# Nanobody substitutions against an ImmA/IrrE family metallo-endopeptidase

The target is an ImmA/IrrE family metallo-endopeptidase from Microbacteriaceae.

Target sequence: MAGRVDQAALKLLDDRGIPESLSMMDLQRRLQDITGRDLEYYVASNLEGKEIHGVWGSDLEQNVDMVYCPPGNPTVQYFIIQHEHGHMIASPNGAGKNIGANPEIVELLGTAIPLGRRLDFTFQHSDFSAEEERLAEMVGAELAVRVLRYEKGRGKDFQFGRVFER

Starting nanobody, numbered sequentially: QVQLVESGGGLVQPGGRLRLSCAASGFVRSSYDAQWYRQSPGTERELVAAISPRAWKIDYGDSVKGRFTISRDNAKTTVYLEMNSLKPEDTATYYCSASVVFEQYWGRGTQVTVSS

Backbone model:
């Protein structure tokens, strides 16, 4: 019954205090409160055409989380970002435990972040179980609905990803 | 409530220098991309410079590269545009812009006039 995973995602969001309608900026603020780290977003051109669509990593010395997505369709970027938000809600301290950096991701992010920075990327897609990925997908989908509900209530067409590419 | 306020515009001679400031408020800790745009009458608004939250990614329009410098002071929540070697074609209204995820906010603009 797919409703059981949906109920777990809804309960997790309720336990985290995520309202049923919120702006993306409010979601960012709440995620920062949940993780205890700043949260920043980047478009990484080296992700285009790769098997890995989104990346969540942490710089523990700067106390910042970074979410990367490929360039392209803003609607796709929106859902990629919300999936990573799903991981952050489900496992907020997961980025803090370094079991090794994925060399492909370190190389990719090196083009977007100055060389010589230490990055802990212990939470790539390959580091999560199928169950964890499914939960993140369901939480991310519900977050996407709640943000769209907010934007529809304001009568605006939601534009995704445009400013990241600049 | 998000607010962006530009200052520092004015009249300057060719070859001169100006520094624009953009005071930002209402954002989550300096976690926003910032940009400067400009627009002359009868033209489309064009990107001048952009800077990421930690200044790890900085971009410039081709016509200003090497002459203009964008920077930010996150403790003061302020974004700057240092403009050197100003030319008459730099005459425009300069707008501060800030982007948070999928939202973009704009200031009212400040006039820069480069004239003999």
């Amino acid at each position: 019954m797919a409703g059981r995973v949906d109920q777990a995602a809804l309960k997790l969001l309720d336990d985290r205090g995520i309202p049923e309608s919120l702006s993306m900026m409010d979601l960012q603020r709440r995620l920062q409160d949940i993780t205890g780290r700043d949260l920043e977003y980047y478009v990484a051109s080296n992700l285009e055409g790769k098997e890995i669509h989104g990346v969540w990593g942490s710089d523990l010395e700067q106390n910042v989380d970074m979410v990367y997505c490929p360039p392209g369709n803003p609607t796709v970027q929106y859902f990629i970002i919300q999936h990573e938000h799903g991981h952050m809600i489900a496992s907020p301290n997961g980025a803090g435990k370094n079991i090794g950096a994925n060399p492909e991701i370190v190389e990719l992010l090196g083009t977007a972040i100055p060389l010589g920075r230490r990055l802990d990327f212990t939470f790539q897609h390959s580091d999560f179980s199928a169950e964890e990925e499914r939960l993140a997908e369901m939480v991310g989908a519900e977050l996407a609905v709640r943000v769209l509900r907010y934007e529809k209530g304001r009568g605006k067409d939601f534009q995704f990803g445009r400013v990241f590419e600049r | 409530q998000v607010q962006l306020v530009e200052s520092g515009g004015g009249l300057v001679q060719p070859g001169g220098r100006l520094r624009l400031s953009c005071a930002a408020s209402g954002f989550v800790r300096s976690s926003y991309d910032a940009q400067w745009y400009r627009q002359s009458p009868g033209t489309e608004r064009e990107l001048v410079a952009a800077i990421s939250p930690r200044a790890w990614k900085i971009d410039y329009g081709d016509s200003v590269k090497g002459r203009f410098t964008i920077s930010r002071d996150n403790a003061k929540t302020t974004v700057y545009l240092e403009m050197n070697s100003l030319k008459p074609e730099d005459t425009a209204t300069y707008y501060c812009s800030a982007s948070v995820v999928f939202e973009q906010y704009w200031g009212r603009g400040t006039q820069v006039t480069v004239s003999s």

Every structure and binding outcome here comes from computation rather than experiment.

## V28T and F102M

The verdict on V28T with F102M is improved predicted binding. In CDR1, T28 keeps valine's contact with target R29 but leaves target M25, which binder F27 picks up. In CDR3, methionine retains target Y78 and F160, trading M24, I81 and F164 for F158, while binder V101 now reaches I81. A flexible side chain may let the loop settle better into this hydrophobic patch, though either substitution could be responsible. Both carry forward.

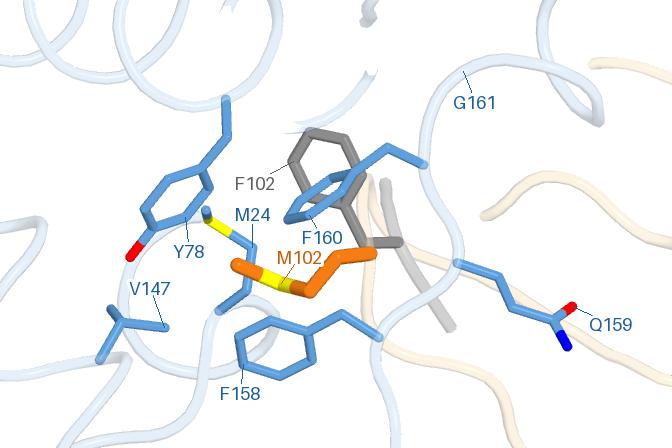
F102M near target M24, Y78, F158 and F160, with the old side chain gray, the new one orange and target residues blue. In every panel, a dashed line is a polar contact in that particular model; only those that persist from model to model count as bonds in the text.

## V101T and Y105N

With the running best as the comparison, the predicted outcome for V101T with Y105N is a large loss. Binder V101 lies against target M24, Y41, I81 and F160, and binder Y105 against target M25. The mutant has no reliable pose, plausibly because both substitutions put polar groups against greasy surfaces.

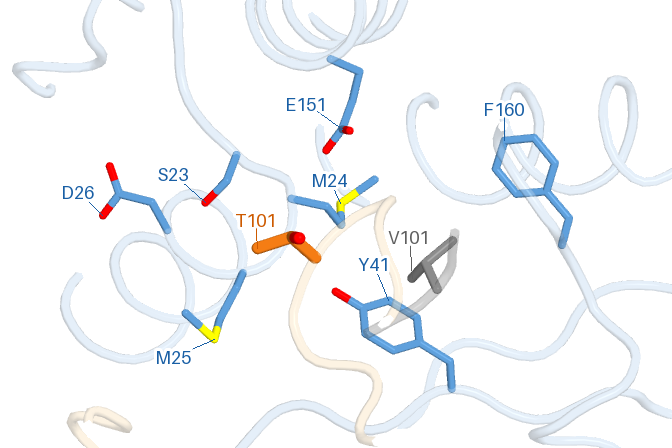
V101T laid onto the earlier pose, near target M24, Y41 and F160.

## V100D and M102Y

For V100D with M102Y, we'd expect much weaker binding than the running best's. The mutant cannot be placed confidently. Aspartate would bury a charge where binder V100 meets target M25, Q28 and Y41, and tyrosine may be too rigid for methionine's place among the target's aromatics.

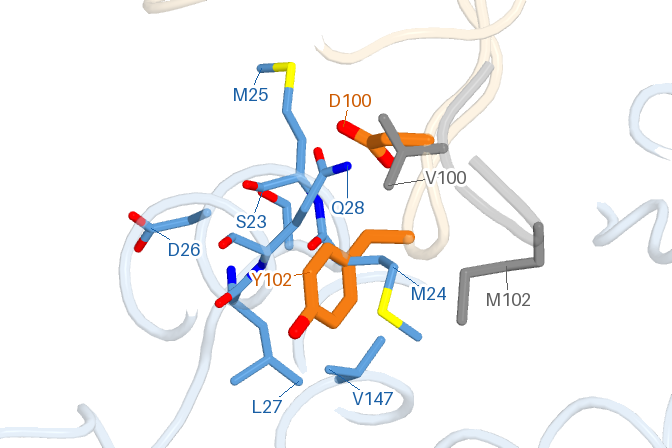
V100D and M102Y laid onto the earlier pose, near target M24, M25 and Q28.

## R29G and M102F

For R29G with M102F, predicted binding is lower. Glycine gives up binder R29's salt bridge to target D38 and its contact with Q32. The restored phenylalanine swaps target F158 for M24, and binder V101 loses target I81. Either change could account for the drop.

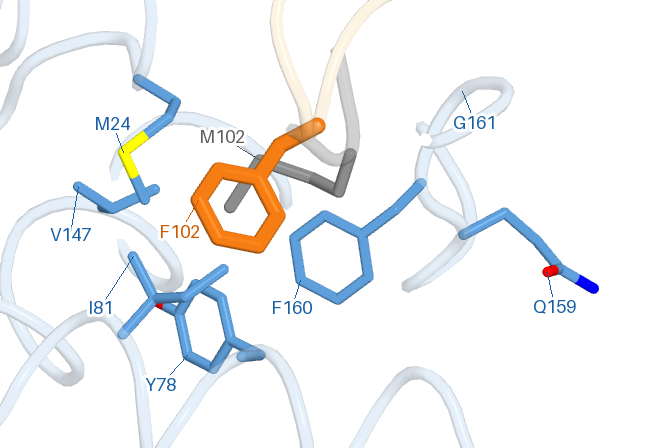
M102F near target M24, Y78, I81 and F160.

## S52V and R54N

Modelled binding deteriorates sharply after S52V with R54N, and no convincing pose remains. In CDR2, S52 only grazes target Y42, but R54 forms salt bridges with target D38 and E40, hydrogen-bonds to the Q62 backbone and rests against V64. Short, neutral asparagine cannot reproduce that, making it the likelier cause.

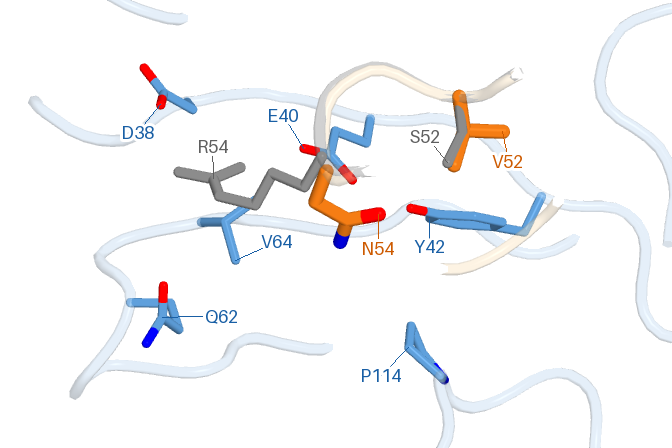
S52V and R54N laid onto the earlier pose, near target D38, E40, Y42 and Q62.

## K57R and M102P

The verdict on K57R with M102P is greatly reduced predicted binding, with no dependable pose. Binder K57 touches target R166, and arginine keeps a positive charge there. Proline seems more disruptive, since it constrains the CDR3 backbone and lacks methionine's reach toward target Y78, F158 and F160.

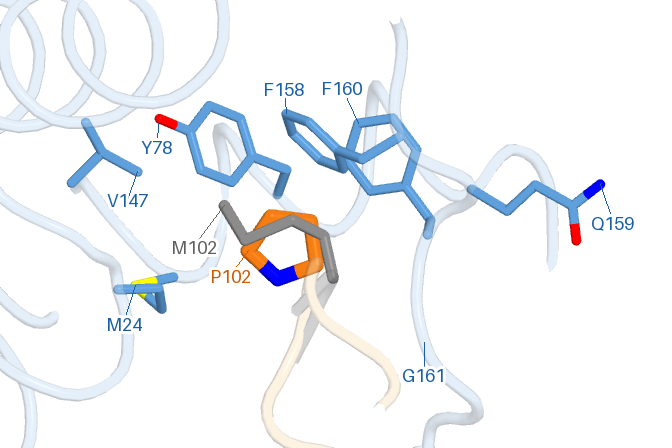
M102P near target Y78, F158 and F160.

## S31L and R54I

The computed outcome for S31L with R54I is a heavy loss against the running best. Leucine cannot make binder S31's side-chain hydrogen bond to target Q32, and isoleucine cannot pair with target D38 and E40. The pose becomes uncertain, consistent with this region needing polar partners.

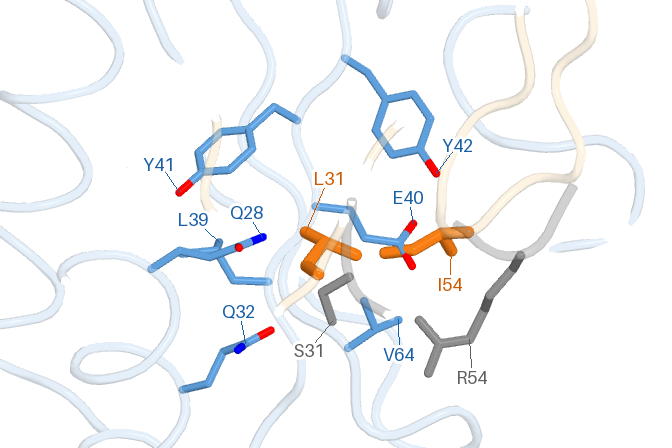
S31L and R54I laid onto the earlier pose, near target Q28, Q32 and E40.

## V101Y and Q104I

We'd expect V101Y with Q104I to bind far more weakly than the running best. Binder Q104 only brushes target K156 and Q159, whereas V101 is surrounded by hydrophobic target side chains. Tyrosine may not fit that space, and the mutant finds no trustworthy pose.

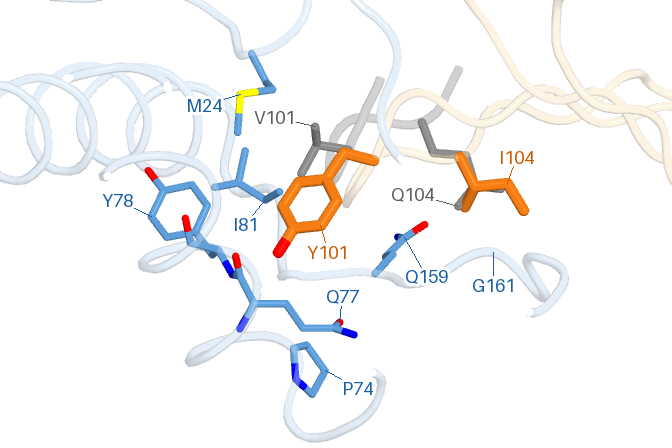
V101Y and Q104I near target M24, Y78, I81 and Q159.

## D33Q and V101L

For D33Q with V101L, predicted binding is much lower. Binder residue 33 still touches target F164, and leucine keeps all of valine's partners. Binder E103 does lose target M24, but the contacts don't explain so large a drop.

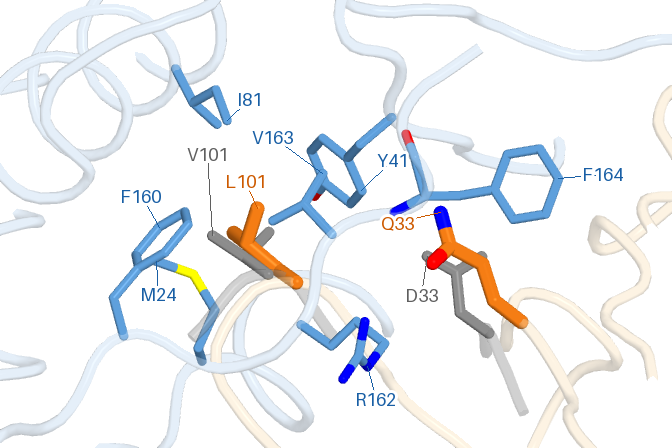
D33Q and V101L near target M24, Y41, I81 and F164.

## P53W and V101M

Predicted binding falls steeply after P53W with V101M, leaving no credible pose. Tryptophan adds considerable bulk where binder P53 sits against target E40. Methionine keeps position 101 hydrophobic but lengthens it, so crowding is possible at either site.

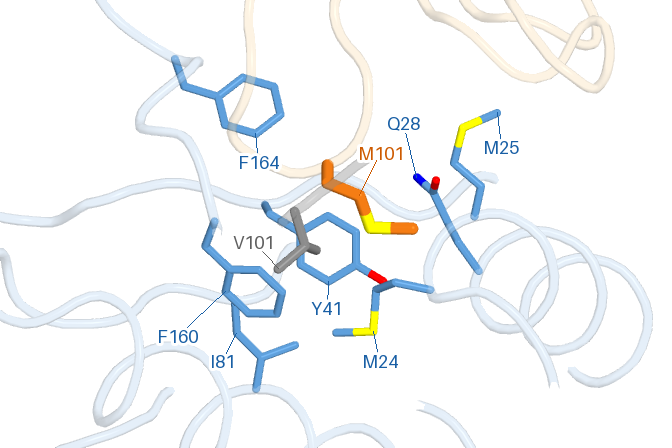
V101M near target M24, Y41, I81 and F160.

## T28P and W56F

The verdict on T28P with W56F is reduced predicted binding. Proline adds contacts with target M25 and Q28. In CDR2, the smaller phenylalanine keeps target P114 and R117 but no longer reaches M66, while binder V100 loses target Q28 and binder E103 loses target M24. These losses may outweigh the additions.

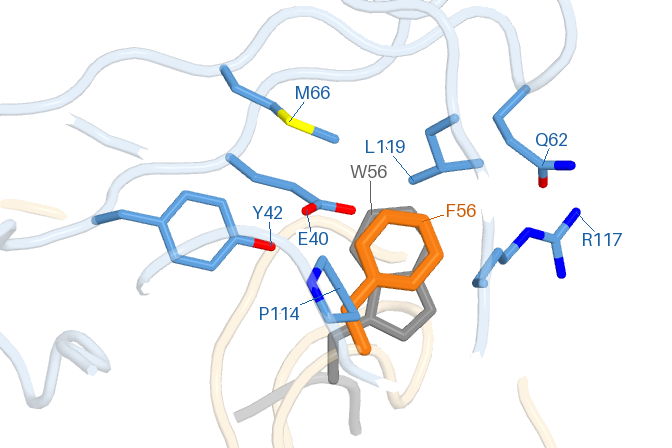
W56F near target M66, P114 and R117.

## R29K and V101I

Against the running best, R29K with V101I is a large predicted loss. Lysine keeps the charge but not the salt bridge to target D38. Isoleucine holds target M24 and Y41 while losing I81 and F160. The pose shifts and binder S31's hydrogen bond to target Q32 disappears, so even conservative swaps can unsettle this interface.

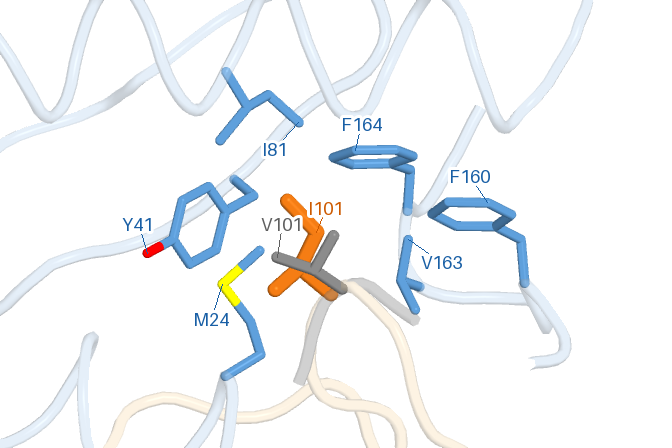
V101I near target M24, Y41, I81 and F160.

## S31T and I51M

For S31T with I51M, we'd expect stronger binding than the running best's. Threonine keeps serine's backbone hydrogen bond to target Q28. It trades the bond to Q32 for bonds to Q28 and the L39 backbone, and also touches D38 and E40. Binder M51 just skims target F164, where isoleucine had no steady contact, so T31 looks like the larger contributor. Both carry forward, although binder R29 loses its salt bridge to target D38.

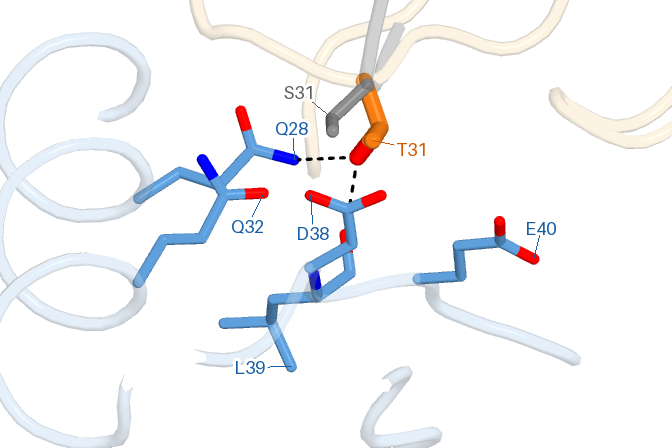
S31T near target Q28, Q32, D38, L39 and E40.

## S30K and A50D

For S30K with A50D, modelled binding is far lower, and the pose is unreliable. Binder S30 hydrogen-bonds to target Q28 and R29, so lysine would bring a positive charge close to an arginine. Aspartate would put a charge where binder A50 meets target F164. Either could be costly.

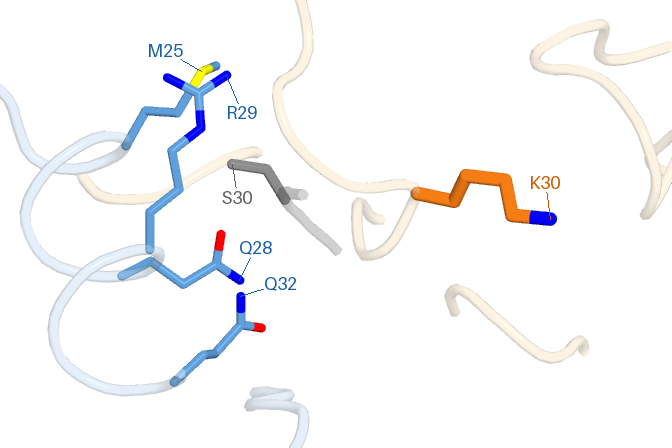
S30K laid onto the earlier pose, near target Q28 and R29.

## V101I and M102F

Predicted binding deteriorates greatly after V101I with M102F. Isoleucine exchanges target M24 and Q28 for I81. Phenylalanine keeps most of methionine's contacts, including a backbone hydrogen bond to target G161, but trades P74 for M24. Binder S30 and S52 also lose contacts, hinting that a bulkier CDR3 disturbs the other loops.

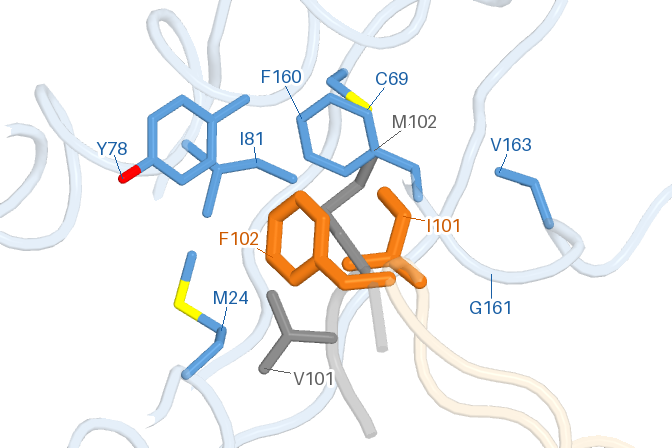
V101I and M102F near target M24, Y78, I81 and F160.

## S30N and Y105K

The verdict on S30N with Y105K is improved predicted binding. Asparagine drops serine's hydrogen bonds and has no steady contact, while lysine, like tyrosine, lies against target M25. Despite a few other lost contacts, binder R29 regains its salt bridge to target D38, and binder T31 hydrogen-bonds to target Q32. The benefit may therefore be indirect, through a repositioned CDR1. Both substitutions are kept.

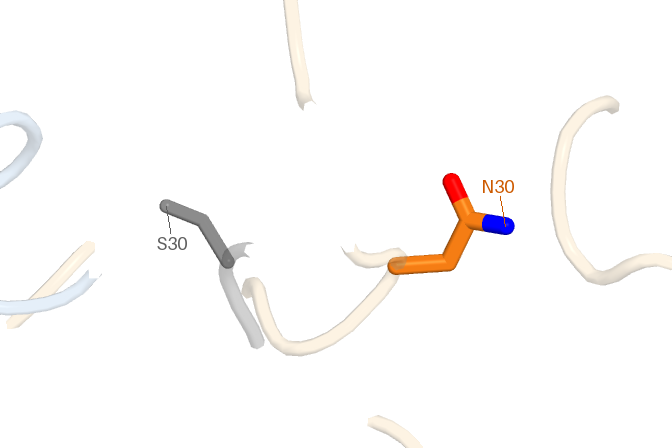
S30N, with the old binder laid onto the new pose and no target residue close enough to draw.

## What this target wants from a binder

The best design overall carries V28T, S30N, S31T, I51M, F102M and Y105K. It has a confidently modelled interface and is predicted to bind far better than the starting nanobody.

Final sequence: QVQLVESGGGLVQPGGRLRLSCAASGFTRNTYDAQWYRQSPGTERELVAAMSPRAWKIDYGDSVKGRFTISRDNAKTTVYLEMNSLKPEDTATYYCSASVVMEQKWGRGTQVTVSS

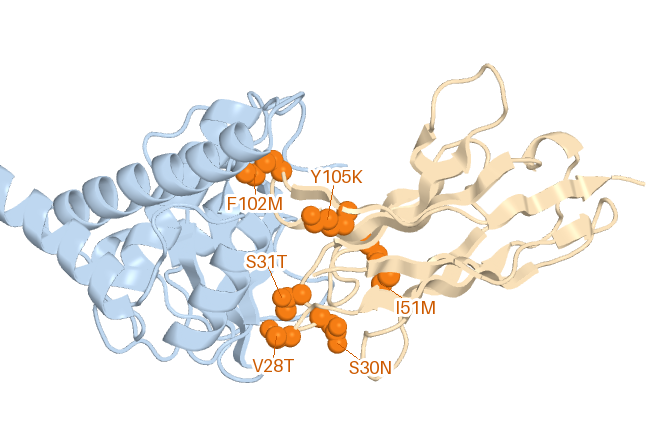
The final complex, with the target pale blue, the binder pale orange and side chains that differ from the start as orange spheres.

Because substitutions came in pairs, preferences at single positions are inferences. The predictions favor a compact hydrophobic CDR3: V100 against target M25 and Y41, V101 against M24, Y41 and I81, and flexible M102 against Y78 and F158. Every mutant that replaces V101 fares much worse, even with leucine or isoleucine.

At the target's acidic D38 and E40, the predictions favor arginine at binder position 54, supported by R29. They also favor a small hydroxyl side chain at binder position 31 facing target Q28 and Q32, and tryptophan's large ring at 56 reaching target M66 and P114. Binder positions 28, 30, 51 and 105 allow some change.

The changes to avoid, on these predictions, are charged or polar groups at 50, 100 and 101, extra bulk at 53 and 101, rings at 102, and loss of either arginine.